Client: How does a small protein grip a site made mostly of loops? That is the problem on this face of dTDP-4-dehydrorhamnose 3,5-epimerase, where small residues and prolines lie among charged side chains.

The target is: MHVTPLSPPGLLRLVPPRFGDGRGWFCTVYAAETLAGLGIGEAFVQDSVSFSERAGTVRGLHFQRPPHGQGKLVRVVRGRIRDVSVDLRVGSPAYGEHAAVELAAEGGEQVWVPPGFAHGFVTLEDATEVHYKSTAAWAPASEGGLAFDCPALGIDWGVTRAEAVLSERDRELPGFAGFESPFRPGAEAARDR

My starting minibinder is: QRRYPYSAEDLAEGFFDYGLTLEEALEALARNLRRAGYADEIAERVREVRAHFERLEREEAAQ

Here is the predicted structure of the unmutated complex.
């Protein structure tokens, strides 16, 4: 397993080993004990897949409020994305900073996104399939988000808002200026569900 | 005009728990305020966060 810590702190880029032979390759894409050894000891409770027909599809930026914050392990099953995580943790040295990581099915890259980040991606190829494991179930009443193209975040998506394929929800998300993050010190510690 | 919503105590606790030095914490604070559009509050917030951070340092040293 090749592991690269990213900035903001807590983000990890992961490349699980692939074992090739004449048929193709085999890869263990998730092993709980391996992740626990990296400090990711939370149970993953939900797996989700998205399919996006066109390159330039943007999903995000999304989060769930404490105590329903989600850690996510993200990989691409088919195609390619630019994956973006924004640090929303109050008291983080990197609050409001982001990481952008390219993930592709061919490369087998993954990213670990802790709770306290807003998350999204843009597809770089048609017919892209993204799989992720989450440490908390989908809680619609706790959902929040940030506009992907907010100038205050300064994220290079490679597409403009006019070019992007967006859901109505994502088109209407608020900007980062004046945003009050719910991810305060101790907020996830209240989680008992 | 809206004010930066996070208390100096929360900010200091967060920076301290991340293992920052005082200098690093104040640099991060200024950067965070500037990015969020609160550059005019930097001097005030630096004074407040410094006081809380130094208190946390004293409390740790006493243990």
């Amino acid at each position: 397993m090749h592991v690269t810590p990213l900035s903001p702190p807590g983000l990890l880029r992961l490349v699980p080993p692939r074992f090739g032979d004449g048929r193709g390759w085999f890869c263990t894409v998730y092993a709980a004990e391996t992740l626990a050894g990296l400090g990711i000891g939370e149970a993953f409770v939900q797996d989700s897949v998205s399919f996006s027909e066109r390159a330039g599809t943007v999903r995000g930026l999304h989060f769930q409020r404490p105590p329903h914050g989600q850690g996510k392990l993200v990989r691409v099953v088919r195609g390619r994305i630019r994956d973006v995580s924004v640090d929303l943790r109050v008291g983080s040295p990197a609050y409001g900073e982001h990481a952008a990581v390219e993930l592709a099915a061919e490369g087998g890259e993954q990213v670990w996104v802790p709770p306290g980040f807003a998350h999204g991606f843009v597809t770089l190829e048609d017919a892209t399939e993204v799989h992720y494991k989450s440490t908390a179930a989908w809680a619609p009443a706790s959902e929040g988000g940030l506009a992907f193209d907010c100038p205050a975040l300064g994220i290079d998506w490679g597409v403009t808002r006019a070019e992007a394929v967006l859901s109505e929800r994502d088109r209407e998300l608020p900007g980062f200026a004046g945003f009050e993050s719910p991810f305060r010190p101790g907020a996830e510690a209240a989680r008992d569900r | 005009q809206r004010r930066y919503p996070y208390s100096a105590e929360d900010l200091a606790e967060g920076f301290f728990d991340y293992g920052l030095t005082l200098e690093e914490a104040l640099e991060a604070l200024a950067r965070n305020l500037r990015r969020a559009g609160y550059a005019d509050e930097i001097a005030e917030r630096v004074r407040e966060v410094r006081a809380h951070f130094e208190r946390l340092e004293r409390e740790e040293a006493a243990q």

Consultant: Such a surface offers a mix of polar and nonpolar atoms, and a binder has to suit both. All structures and binding outcomes here are computed predictions, not measurements. Swapped residues always belong to the binder, and the residues they touch belong to the target.

Client: What about Arg2 to Pro with Asp10 to Glu?

Consultant: Neither has a dependable contact, since the starting design cannot be placed reliably. The mutant ranks far higher and becomes the parent sequence. Glu10, in the first helix, forms a salt bridge with Arg184 and rests against Pro185, perhaps thanks to its extra reach. Pro2 makes no lasting contact but may stiffen the opening loop, so the credit cannot be divided.

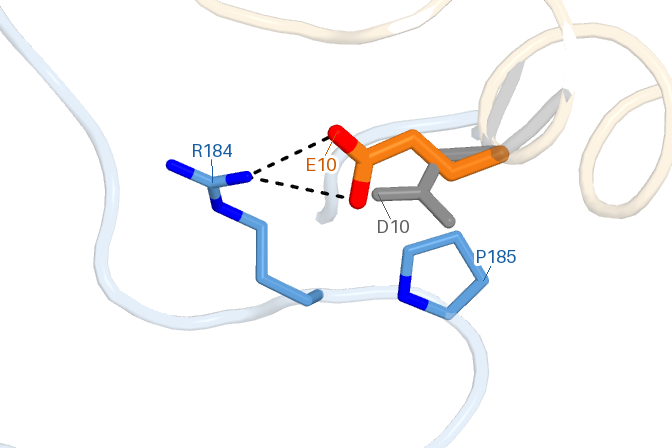
Asp10 to Glu beside target Arg184 and Pro185, with the old side chain gray, the new one orange and target residues blue. In every panel, a dashed line is a polar contact in that particular model; the text counts only contacts that most of the models share.

Client: And Tyr6 to Glu, Glu10 to Asp and Phe15 to Tyr?

Consultant: Tyr6, in the opening loop, lies against Val90, Tyr95, Glu180 and Arg184, and hydrogen-bonds to Tyr95 and the Ser181 backbone. Glu10 holds Arg184. Phe15 covers Gly91 through Pro93, with a backbone-to-backbone hydrogen bond to Gly91. Predicted affinity decreases sharply, and no reliable arrangement remains. Losing the ring at position 6 and shortening the acid are both plausible causes.

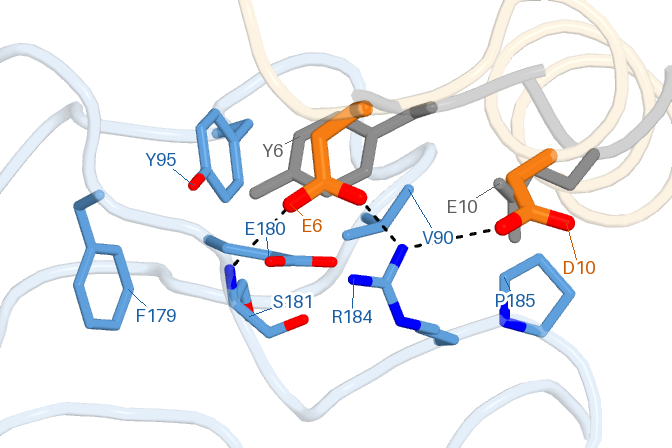
Tyr6 to Glu and Glu10 to Asp near target Tyr95, Glu180, Arg184 and Pro185.

Client: Suppose Tyr6 to Val, Ala28 to Ser and Arg31 to Lys?

Consultant: Tyr6 is the anchor just described. In the second helix, Ala28 sits against Pro93, while Arg31 bonds to the Pro93 backbone and pairs with Glu97. This is predicted to be severely damaging, leaving the binder's position uncertain. Valine lacks tyrosine's ring and hydroxyl, and lysine may not bridge partners as arginine's broad tip can.

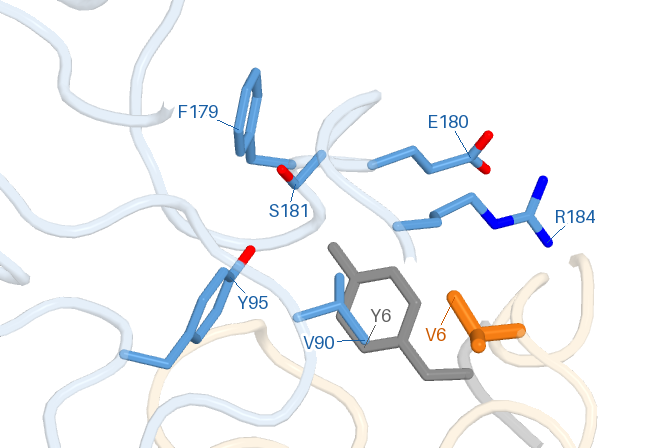
Tyr6 to Val among target Val90, Tyr95, Glu180, Ser181 and Arg184.

Client: How about Tyr18 to Thr and Asn32 to Leu?

Consultant: Tyr18 lies across Pro9 and Gly91 through Pro93, and hydrogen-bonds to Arg89. Asn32 only grazes Ser92, Pro93 and Tyr95. The pair is predicted to weaken binding greatly, with no dependable fit. Threonine is probably too short to cover that loop, and leucine offers its backbone no polar partner.

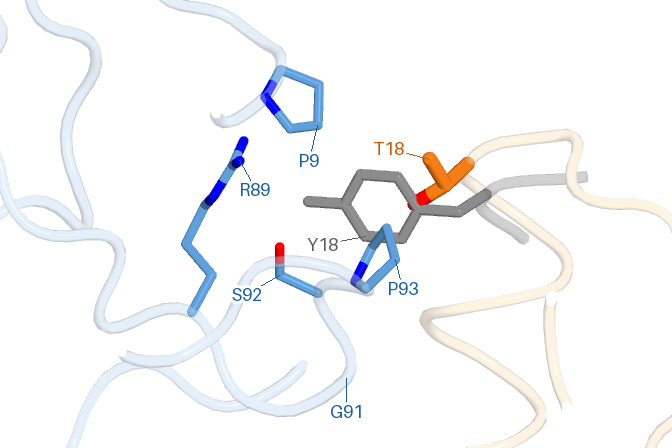
Tyr18 to Thr beside target Pro9, Arg89 and Gly91 through Pro93.

Client: What of Phe15 to Tyr, Asn32 to Gln and Arg45 to Tyr?

Consultant: Phe15 lies along the Gly91 loop, Asn32 skims it, and Arg45, in the third helix, has no lasting contact. These swaps are predicted to stabilize the complex greatly, and all enter the parent sequence. Gln32 hydrogen-bonds to the Ser92 and Pro93 backbones and leans on Tyr95, while the binder's Arg35 gains a bond to the Gly96 backbone. Tyr15 keeps its Gly91 bond but leaves Pro93, and Tyr45 stays off the interface. Glutamine's length is an attractive explanation, though this mutant does not isolate it.

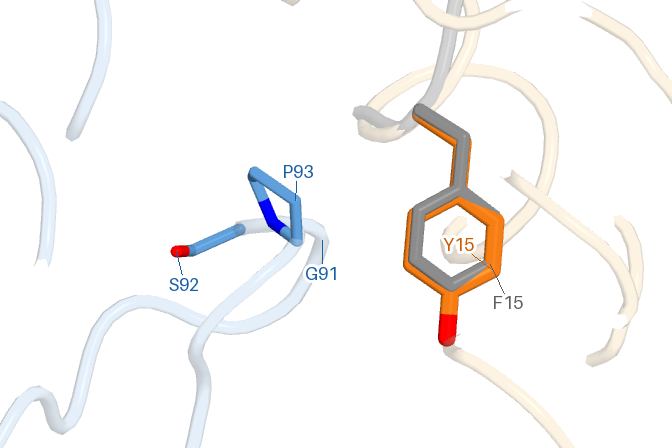
Phe15 to Tyr beside target Gly91, Ser92 and Pro93.

Client: Then Tyr15 to Trp, Arg31 to Leu and Arg35 to Lys?

Consultant: Tyr15 holds Gly91, and Arg31 holds Pro93 and Glu97. Arg35 bonds to the Gly96 and Ala152 backbones and rests on Gly96 and Phe176. The mutant ranks far lower and docks differently. Trp15 now meets target Phe19 and the Gly20 backbone, while Leu31 and Lys35 find no stable partners. Removing both arginines likely releases the second helix.

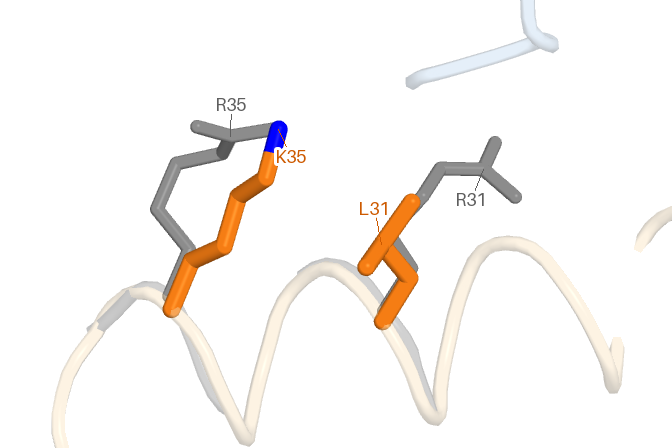
Arg35 to Lys and Arg31 to Leu in superimposed models, with no target residue near enough to draw.

Client: What happens with Leu11 to Met, Ala36 to Asn and Tyr38 to Val?

Consultant: All are peripheral: Leu11 brushes Val90 and Gly91, Ala36 brushes Ala177, and Tyr38 brushes Gly178. Predicted affinity decreases. Met11 skims Gly91, Asn36 skims Tyr95 and Phe176 through Gly178, and Val38 loses touch. In the binder, Glu10 gains contact with Val90 and Tyr18 loses its Arg89 bond. These small changes give no clear cause.

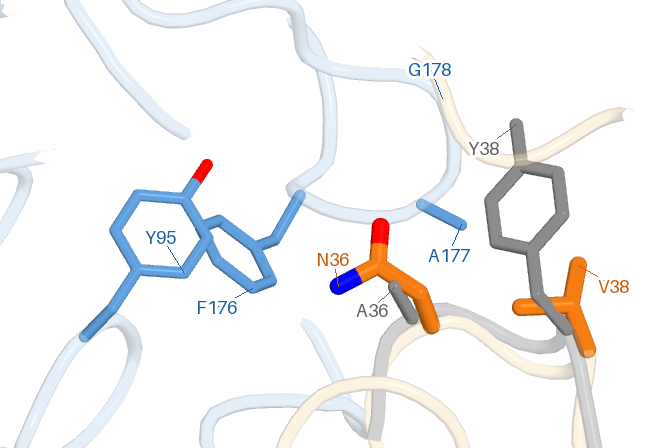
Ala36 to Asn and Tyr38 to Val near target Tyr95 and Phe176 through Gly178.

Client: And Gln1 to Glu, Tyr6 to Gln and Leu20 to Trp?

Consultant: Gln1 has no regular partner, Tyr6 still sits between Val90, Tyr95, Glu180 and Arg184, and Leu20, in a loop, touches Pro93. The combination is predicted to destabilize the complex severely, and the binder has no clear placement. Like glutamate and valine, glutamine cannot supply the aromatic face at position 6, though tryptophan may also crowd Pro93.

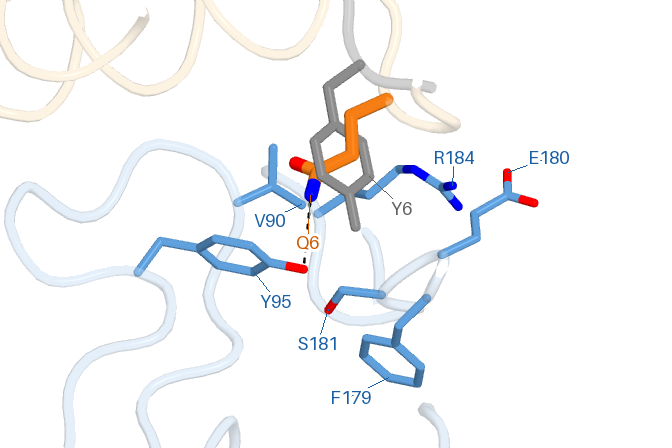
Tyr6 to Gln among target Val90, Tyr95, Glu180, Ser181 and Arg184.

Client: Consider Tyr4 to Ala, Gly14 to Asn and Arg35 to Phe.

Consultant: Tyr4 lightly touches Tyr95, Gly14 lightly touches Gly91, and Arg35 bonds to Gly96 and Ala152. This mutant ranks much lower, and the binder shifts. Phe35 settles against Tyr95, Gly96 and Phe176, its backbone bonding to Gly178. Ala4 loses contact, and Asn14 grazes Val90, Gly91 and Pro185. The binder's Gln32 reaches Val90 and its Tyr38 bonds to Glu180, but Tyr6 leaves Tyr95 and Pro5 leaves Glu180. The new contacts apparently cannot replace the old anchoring.

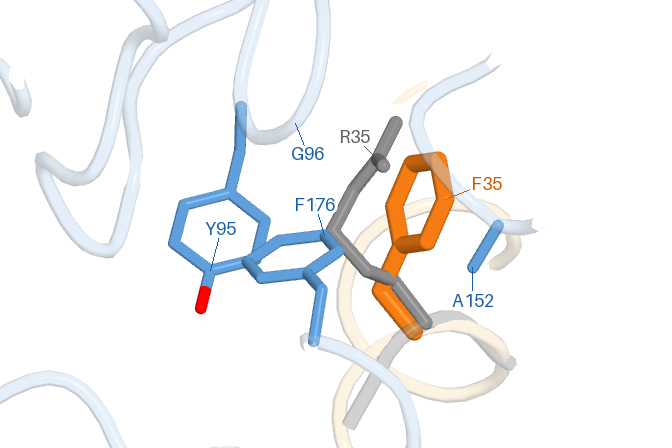
Arg35 to Phe in superimposed models, near target Tyr95, Gly96, Ala152 and Phe176.

Client: What about Pro5 to Tyr, Ala36 to Leu and Tyr38 to Val?

Consultant: Pro5 rests on Glu180, and the others skim Ala177 and Gly178. The swaps are predicted to weaken binding greatly. None of the new residues keeps a contact, although the binder's Arg35 now lies against Glu97. Proline may be needed to shape the loop that presents Tyr6.

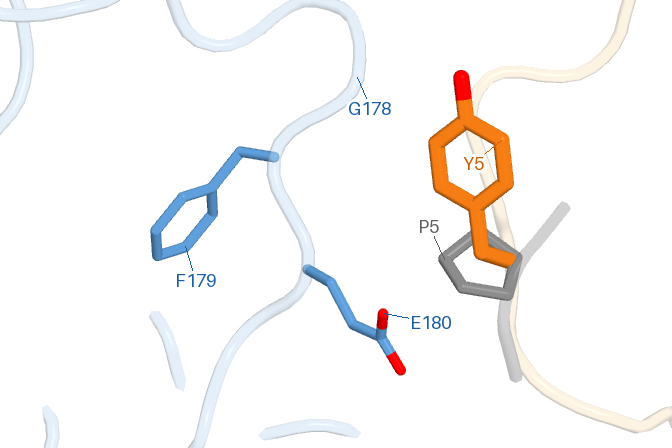
Pro5 to Tyr near target Gly178, Phe179 and Glu180.

Client: How do Arg31 to Lys, Arg35 to Tyr and Ala36 to Val fare?

Consultant: The arginines bond to backbone at Pro93, Gly96 and Ala152, Arg31 also pairs with Glu97, and Ala36 brushes Ala177. Predicted affinity decreases steeply, with no trustworthy docking. Lysine keeps the charge, but neither it nor tyrosine offers arginine's fan of hydrogen-bond donors, which probably suits these backbone oxygens.

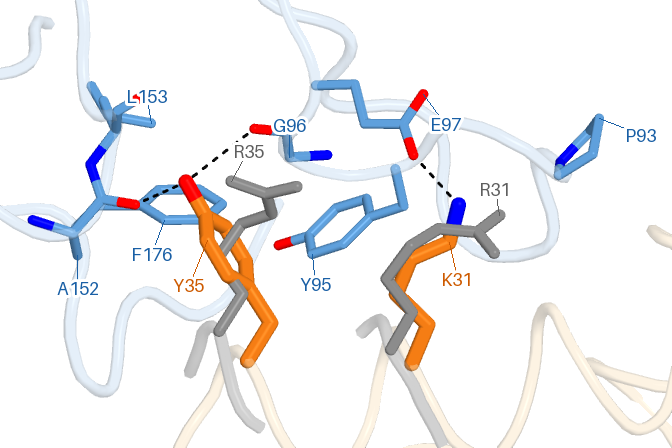
Arg35 to Tyr and Arg31 to Lys near target Pro93, Gly96, Glu97, Ala152 and Phe176.

Client: And Gln32 to Asn with Ala43 to Glu?

Consultant: Gln32 bonds to the Ser92 and Pro93 backbones and leans on Tyr95, while Ala43 has no lasting contact. The pair is predicted to be highly damaging. Asn32 keeps Tyr95 but loses the backbone bonds, and Glu43 engages nothing. The binder's Arg35 pairs with Glu97, giving up its Gly96 bond and Phe176 contact. An amide one carbon shorter seems unable to reach the backbone.

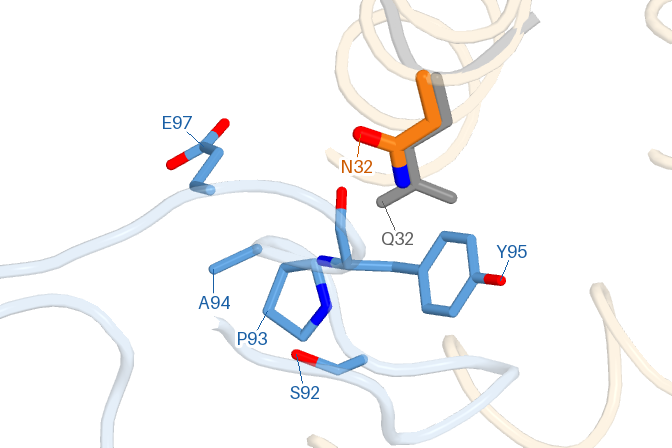
Gln32 to Asn beside target Ser92, Pro93 and Tyr95.

Client: Suppose Glu10 to Gln, Tyr15 to Ile and Ala28 to Phe?

Consultant: Glu10 pairs with Arg184, Tyr15 covers Gly91 and Ser92, and Ala28 abuts Pro93. The mutant ranks far lower and cannot be positioned with confidence. Any swap could contribute: glutamine removes a charge, isoleucine removes a flat ring, and phenylalanine may overfill a tight space.

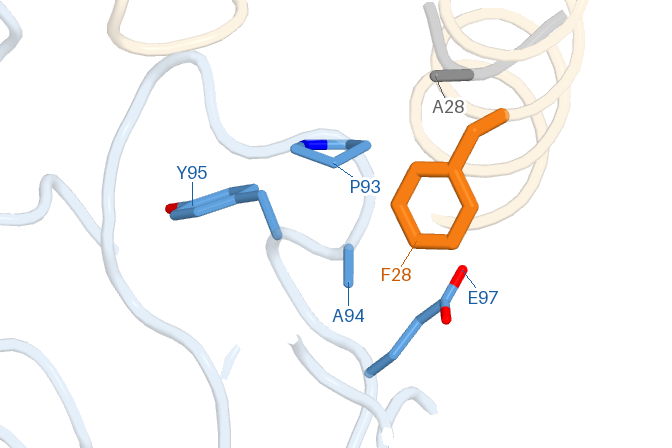
Ala28 to Phe in superimposed models, near target Pro93, Ala94, Tyr95 and Glu97.

Client: What of Glu10 to Met, Leu11 to Asn and Tyr18 to Thr?

Consultant: Glu10 holds Arg184 and Pro185, Leu11 skims Val90 and Gly91, and Tyr18 bonds to Arg89 while covering the adjoining loop. These are predicted to destabilize the complex greatly, and no convincing fit emerges. The first helix probably suffers from losing both a salt bridge and an aromatic surface.

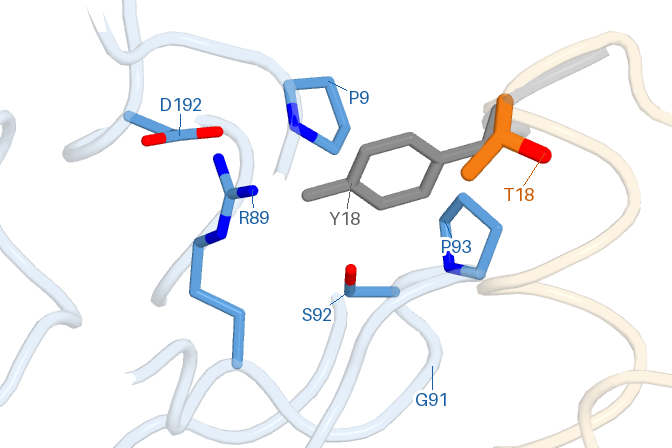
Tyr18 to Thr in superimposed models, near target Pro9, Arg89 and Gly91 through Pro93.

Client: How about Glu13 to Gln and Ala43 to Glu?

Consultant: Neither holds on to the target. The swaps are predicted to be tolerated, with essentially no change, so the parent sequence stays. Both new residues remain clear of the interface. That points to Asn32 as the likely cause when Glu43 accompanied it.

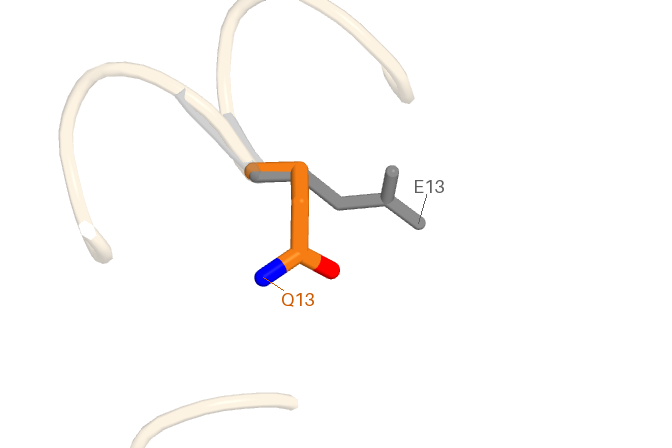
Glu13 to Gln, with no target residue near enough to draw.

Client: And Glu13 to Gln with Glu41 to Gln?

Consultant: These also lack regular target partners. Predicted affinity is about unchanged, and the parent sequence is kept. Neither glutamine makes contact. The binder's Tyr18 loses its Arg89 bond, suggesting that this bond is dispensable.

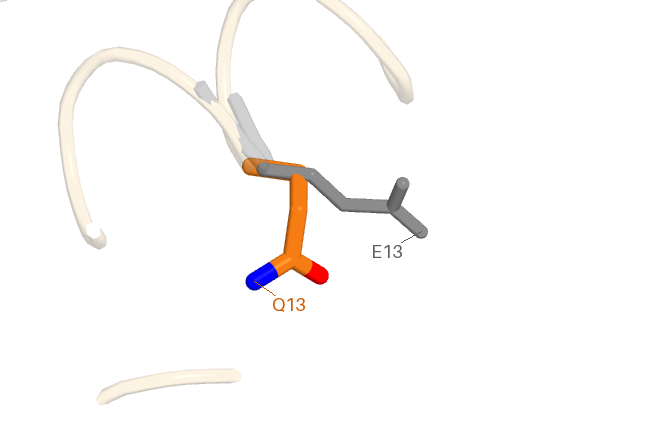
Glu13 to Gln, shown without target residues because none lies close.

Client: Which design ranks highest overall?

Consultant: The one carrying Arg2 to Pro, Asp10 to Glu, Phe15 to Tyr, Asn32 to Gln and Arg45 to Tyr. It ranks far above the start, with a confidently predicted interface.

Its sequence is: QPRYPYSAEELAEGYFDYGLTLEEALEALARQLRRAGYADEIAEYVREVRAHFERLEREEAAQ

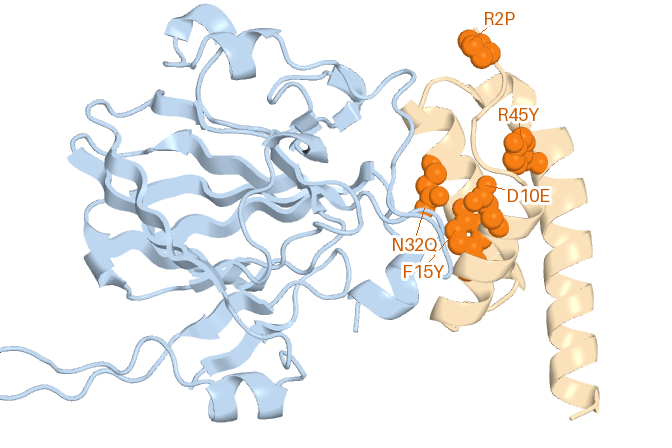
The final complex, with the target pale blue, the binder pale orange and side chains that differ from the start as orange spheres.

Client: So what does this target want?

Consultant: The predictions favor a binder that surrounds the target's Arg89 to Glu97 stretch. Keep Pro5 and Tyr6 by Glu180 and Tyr95, and a long acid at position 10 for Arg184. Lay the rings of Tyr15 and Tyr18 along Gly91 and Ser92, with Leu20 and small Ala28 against Pro93. Use the long polar side chains of Arg31, Gln32 and Arg35 to reach target backbone and Glu97.

They disfavor shortening those side chains, replacing the arginines even with lysine, removing the rings or adding bulk near Pro93, although most of that evidence comes from combined swaps. Binder positions 13, 41 and 43 appear to have room for change.